Student: What is the target?

Tutor: It is the protein component of ribonuclease P from Rhodobacterales, part of the enzyme that trims precursor tRNAs.

Student: The target sequence is MAAIRSHLPDRPIAVLRQRSEFLRAAVTQRKGMPGFLLQARLRDPAEPVPPGLIRIGFTCSKKLGNAVARNRAKRRLREIARAVLPEAGRPGWDYVLIGRPEATATRDFAALCTDLGEALNVIHDLPIEPRRPRGRKPGAKPRKVAS

The starting design, an 82-residue minibinder, is DEEEEFEDVMYDIFYELYKVADDLSDEEIAEVAINKLKKYYKENGNLKILERLAEEIDNIVFPPNGDESYYDKMLKKVLEDQ

Backbone model:
Amino acid sequence: MAAIRSHLPDRPIAVLRQRSEFLRAAVTQRKGMPGFLLQARLRDPAEPVPPGLIRIGFTCSKKLGNAVARNRAKRRLREIARAVLPEAGRPGWDYVLIGRPEATATRDFAALCTDLGEALNVIHDLPIEPRRPRGRKPGAKPRKVAS
Amino acid sequence: DEEEEFEDVMYDIFYELYKVADDLSDEEIAEVAINKLKKYYKENGNLKILERLAEEIDNIVFPPNGDESYYDKMLKKVLEDQ
């Protein structure tokens, strides 16, 4: 018996694990969808991360429920990311998917995948320098503080 | 509106936390978070938003994959100093 492996996309995808990585994504661009919240950022080329790498993080509100419910929601988010990011993810980008109470666990899987594709289309069309939050980001343009 | 206010405050706090996130232990970053929440609460007094902020910090900052929670610790500290 042999497992046949055709070819995979040539864009490696890694998982975010560090607190700062999630926080950096949280202060940039985001798009809410019925089944989850997407955060995304284009990395500075000077960052010590391979420039072609796509990175993806998963988190869930503790309001989702107990650990079993949260793990189920994270699994569904990993599955849609695996289905969508090889085609729709962009080199040099970090993404975070944040589960929502009820919706992440119960929304139809194909609808979640469509949600992610739409969220990515919207978020990639936003300005490279994010306009929110109104606080400060590393390298963010100064706001006009006049008057 | 109230949701925009929550998001602006949350982003401001997250921006400050990310600057130190990888250099600090869980206990140390909790103290930074507590100080930011105290400032918010003293200036605004909005308990519902304070609770939402503490929840978001707990969900994103403290072990993204762990089960431990700093929510109650942070709220207790903020409220006992009011």
């Amino acid at each position: 018996m042999a497992a046949i492996r055709s070819h995979l996309p040539d864009r490696p995808i890694a998982v975010l694990r560090q607190r700062s990585e999630f926080l950096r994504a949280a202060v940039t661009q985001r798009k809410g969808m019925p089944g989850f919240l997407l955060q995304a950022r284009l990395r500075d080329p000077a960052e010590p991360v391979p420039p072609g790498l796509i990175r993806i993080g998963f988190t869930c509100s503790k309001k989702l429920g107990n650990a079993v419910a949260r793990n189920r929601a994270k699994r569904r988010l990993r599955e849609i990311a695996r289905a969508v990011l090889p085609e729709a993810g962009r080199p040099g980008w970090d993404y975070v998917l944040i589960g929502r109470p009820e919706a992440t666990a119960t929304r139809d899987f194909a609808a979640l995948c469509t949600d992610l594709g739409e969220a990515l289309n919207v978020i990639h069309d936003l300005p490279i320098e994010p306009r929110r939050p109104r606080g400060r980001k590393p390298g963010a343009k100064p706001r006009k503080v006049a008057s | 509106d109230e949701e925009e206010e929550f998001e602006d405050v949350m982003y401001d706090i997250f921006y400050e936390l990310y600057k130190v996130a990888d250099d600090l232990s869980d206990e140390e970053i909790a103290e930074v978070a507590i100080n930011k929440l105290k400032k918010y609460y003293k200036e605004n007094g909005n308990l519902k938003i304070l609770e939402r902020l503490a929840e978001e910090i707990d969900n994103i900052v403290f072990p993204p994959n762990g089960d431990e929670s700093y929510y109650d610790k942070m709220l207790k500290k903020v409220l006992e100093d009011q």

Where do they meet?

Tutor: At a strongly basic site. A target helix presents R19, S20, F22, L23, R24, A26 and V27. Nearby are strand residues T59 and I98, along with S61, K62, K63, R70 and K74. None of these binders has been made or assayed, so every structure and outcome is a prediction.

Student: The binder's loop residue P64 rests against target F22, and its backbone hydrogen-bonds to K74. What does P64Y do?

Tutor: It is predicted to be neutral. Tyrosine only grazes K74 and the binder's E55 loses its salt bridge to target K63, while binder Y11 gains contact with R131. The starting design remains the incumbent, our best so far.

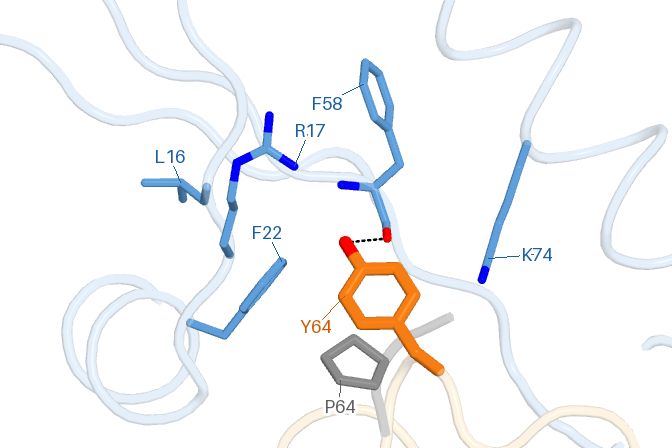
P64Y near target F22 and K74, with the old side chain gray, the new one orange and target residues blue. Only one of the repeated predictions is pictured each time, with dashes for its possible hydrogen bonds; the text goes by what most predictions agree on, which may be fewer bonds.

Student: F14, in the binder's first helix, lies against target L23 and A26. What about F14M?

Tutor: That underperforms in silico, and the variant has no reliable pose. Flexible methionine may cover this nonpolar patch less well than a flat ring.

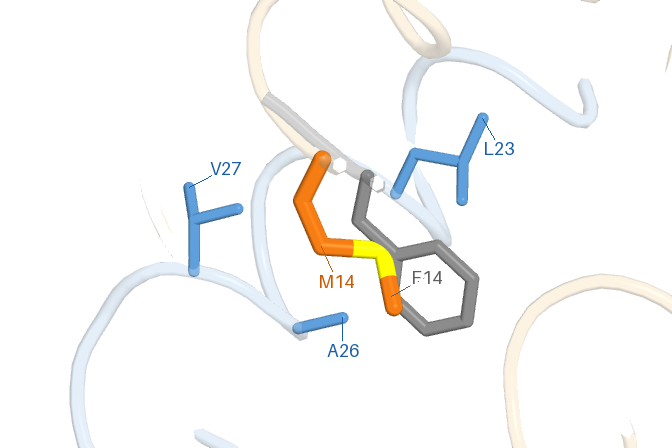
F14M beside target L23, A26 and V27.

Student: Binder D22 hydrogen-bonds to target S20, including its backbone. How does D22L fare?

Tutor: It is predicted to impair binding severely, and its placement becomes uncertain. Leucine's side chain cannot accept hydrogen bonds, which probably costs an anchor.

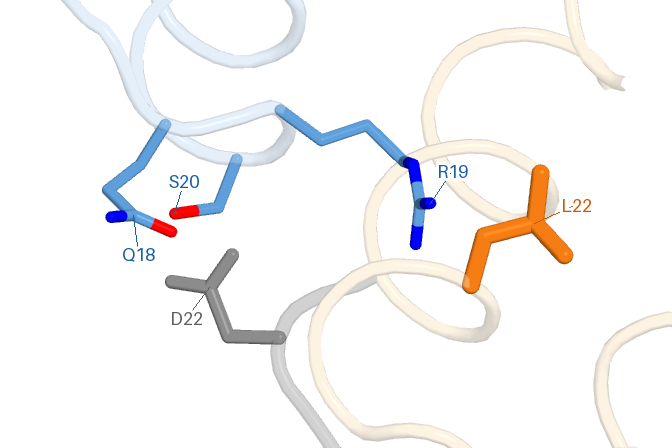
D22L, laid onto the earlier design's pose, with target Q18, R19 and S20.

Student: I29, in the binder's second helix, touches target R19. And with I29L?

Tutor: Predicted binding is about the same. Leucine still meets R19, though binder V61 loses its contacts with that arginine. The incumbent stays.

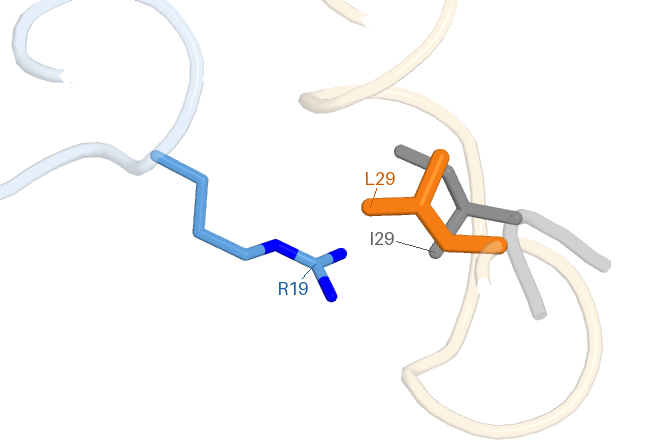
I29L next to target R19.

Student: Y18, in the binder's first helix, leans on target L23 and R24. What happens with Y18E?

Tutor: The variant is predicted to bind far better and becomes the incumbent. Glutamate keeps both contacts, reaches S20 and forms a salt bridge with R24. Its methylenes probably suit L23 while its charge complements the arginine.

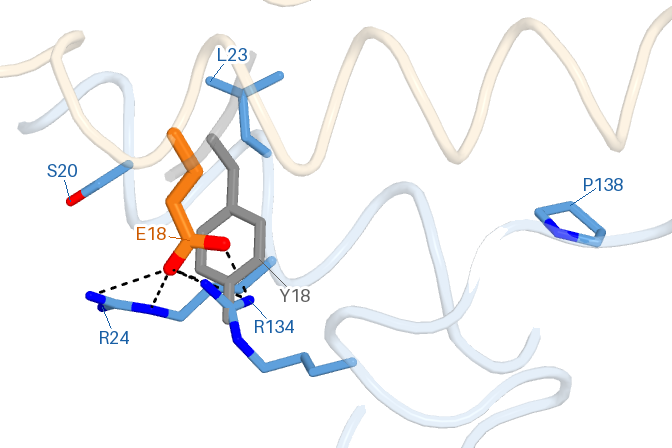
Y18E with target S20, L23 and R24.

Student: Back at binder I29, against target R19, what does I29E give?

Tutor: It is computed to be highly unfavorable, with no dependable pose. Since isoleucine and leucine both serve, I infer that this position needs nonpolar bulk, despite the positive charge nearby.

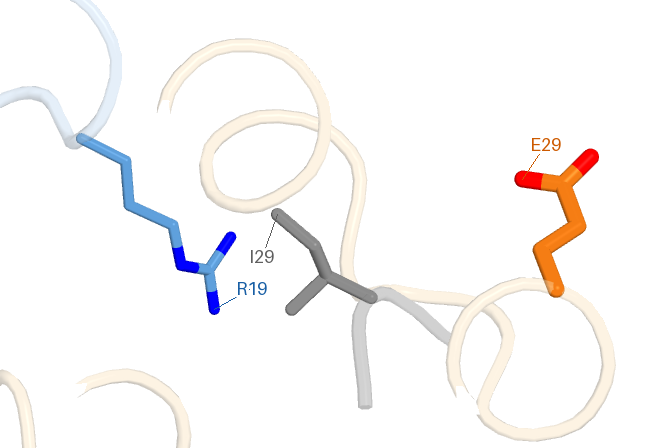
I29E, laid onto the earlier design's pose, near target R19.

Student: D26, in the binder's second helix, forms a salt bridge with target R19. How about D26E?

Tutor: It is predicted to bind worse. The bridge survives, but the backbone hydrogen bonds from binder A21 and L24 to R19 disappear. The longer side chain may hold the arginine out of their reach.

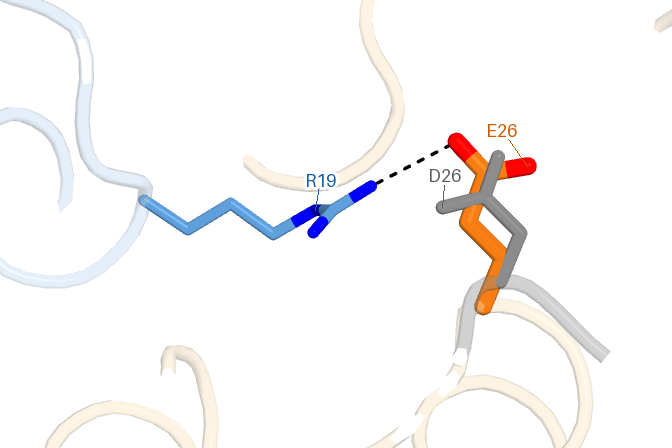
D26E beside target R19.

Student: The binder's loop residue L24 bonds to target R19 through its backbone. What follows from L24D?

Tutor: The mutation is predicted to be deleterious. That bond persists, but binder D22 loses a hydrogen bond to the R19 backbone and E55 its bridge to K63, though some contacts form elsewhere. Leucine may help shape the binder's own loop.

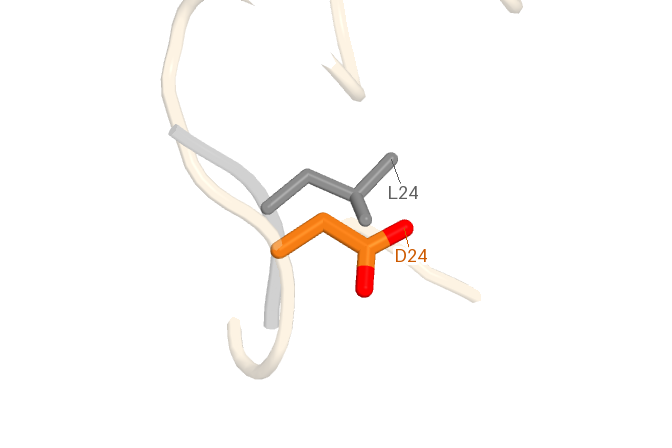
L24D, with no target residue close enough to draw.

Student: Y11, in the binder's first helix, contacts target V27 and R132. What is the result of Y11D?

Tutor: It underperforms badly in silico, and the model cannot place it with confidence. Small, charged aspartate is probably a poor substitute for a ring against V27.

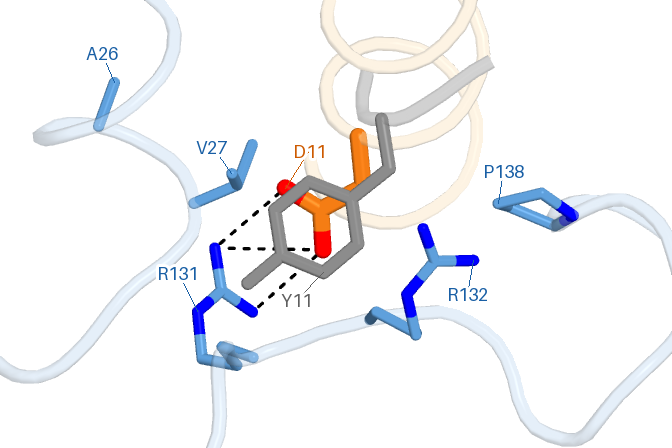
Y11D with target A26, V27, R131 and R132.

Student: Binder E18 touches target S20 and L23 and pairs with R24. What about E18N?

Tutor: That is computed to be unfavorable. Shorter and uncharged, asparagine retains only the L23 contact. Like the comparison with tyrosine, this suggests the position benefits from an acid that reaches R24.

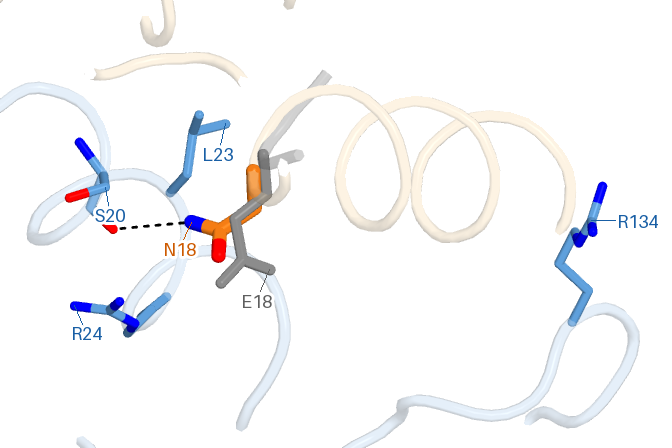
E18N near target S20, L23 and R24.

Student: N59, in the binder's third helix, touches target S61 and hydrogen-bonds to the K62 backbone. How does N59I do?

Tutor: It outperforms the incumbent in silico by a wide margin and replaces it. Isoleucine keeps the S61 contact and reaches target I98, while its backbone bonds to target T59. Covering the nonpolar I98 likely outweighs the lost bond to K62.

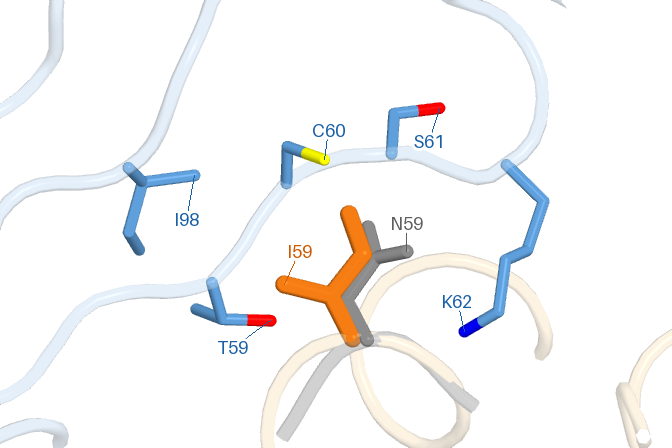
N59I among target T59, S61, K62 and I98.

Student: Further along that helix, binder P63 sits against target F22. What does P63A change?

Tutor: It is predicted to improve binding, so it joins Y18E and N59I in the incumbent. The alanine backbone hydrogen-bonds to target K74 and binder P64 now touches T59, although V61 loses its backbone bond to R19. Removing the proline ring may let this segment settle more comfortably.

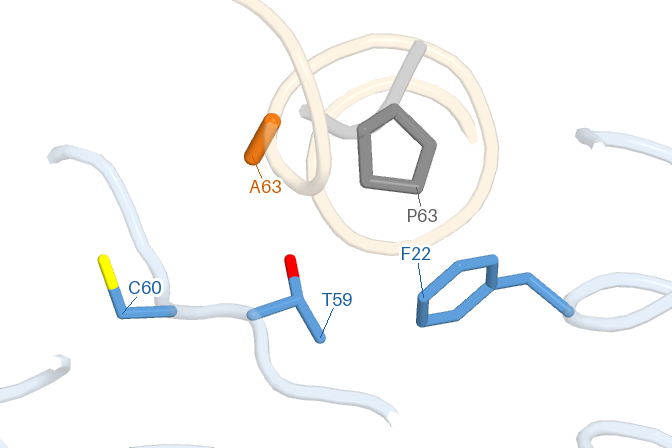
P63A beside target F22, T59 and C60.

Student: In the binder's following loop, N65 hydrogen-bonds to the backbone of target R17. And N65F?

Tutor: The computed effect is negligible, and the incumbent stands. The ring contacts R17, Q18, R19 and F22, but binder A21 and L24 lose their backbone bonds to R19 as V61 regains one. Gains and losses may cancel.

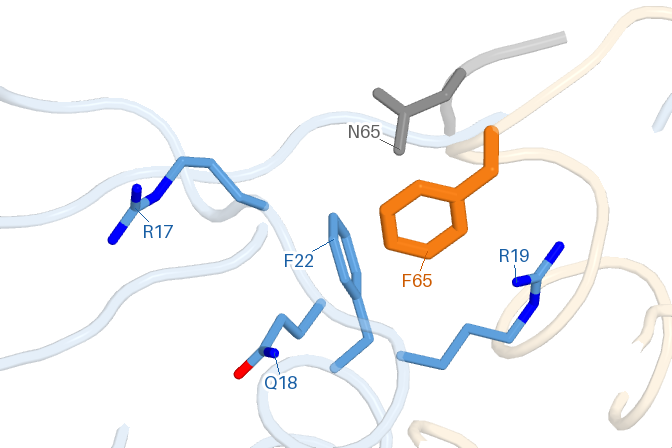
N65F with target R17, Q18, R19 and F22.

Student: N35, in the binder's second helix, has no lasting contact with the target. What about N35D?

Tutor: It is predicted to be neutral and is not kept. Aspartate finds no steady partner either, so the added charge seems to do little here.

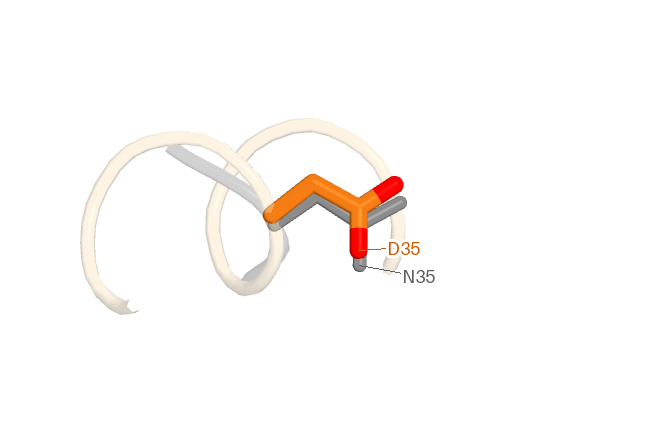
N35D, with no target residue near enough to show.

Student: The binder's C-terminal Q82 also lacks a consistent target contact. How does Q82N compare?

Tutor: It ties with the incumbent in silico and is set aside. Asparagine likewise stays clear of the interface.

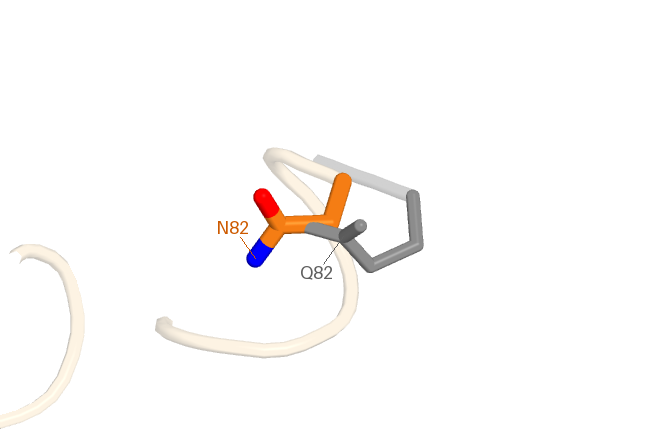
Q82N, with no target residue in drawing range.

Student: Binder I29 still touches target R19. What does I29L do in the present incumbent?

Tutor: Again it is predicted to be neutral, so isoleucine stays. Leucine preserves the R19 contact, consistent with either nonpolar side chain fitting.

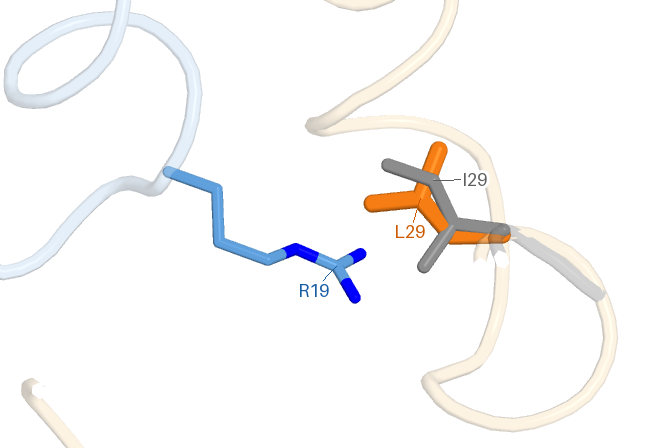
I29L alongside target R19.

Student: A21, in the binder's first helix, touches target R19 and bonds to it through the backbone. What comes of A21T?

Tutor: Predicted binding hardly changes, and alanine is retained. Threonine adds a hydrogen bond to R19 and touches S20 and L23. The contacts do not explain why that brings no gain.

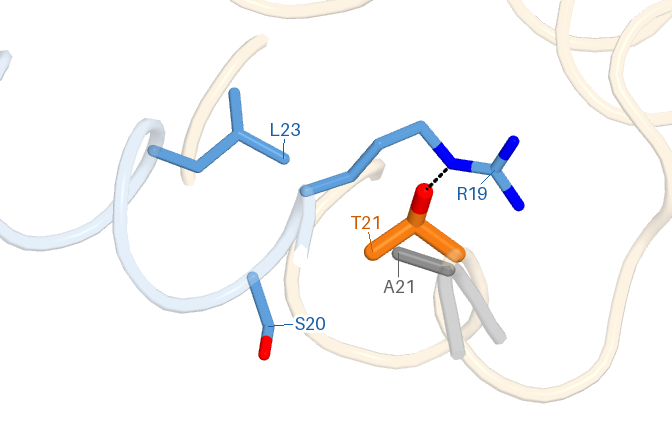
A21T near target R19, S20 and L23.

Student: Which design is best overall?

Tutor: The one carrying Y18E, N59I and P63A. It has a confidently modelled interface and is predicted to bind far better than the start. Its sequence is DEEEEFEDVMYDIFYELEKVADDLSDEEIAEVAINKLKKYYKENGNLKILERLAEEIDIIVFAPNGDESYYDKMLKKVLEDQ

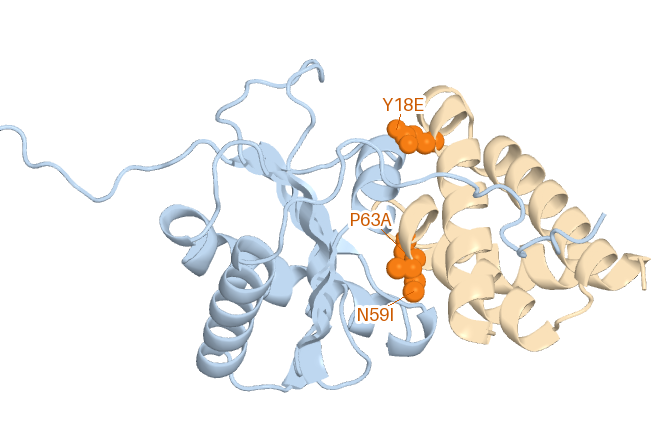
The final complex, with the target pale blue, the binder pale orange and side chains that differ from the start as orange spheres.

Student: What does this target want from a binder?

Tutor: The predictions favor acids with specific partners: binder E18 for target R24, D22 for S20, and the short D26 for R19. They also favor nonpolar coverage: aromatic Y11 and F14 over target L23, A26 and V27, isoleucine or leucine at binder position 29 against R19, and I59 against I98. Alanine is preferred to proline at binder position 63, where the backbone meets target K74.

They disfavor adding acids simply because the target is basic, as at binder positions 11, 24 and 29. They also argue against giving up the F14 ring, removing the carboxylates at 18 and 22, or lengthening D26. Extra contacts at binder positions 21 and 65 bring no predicted benefit.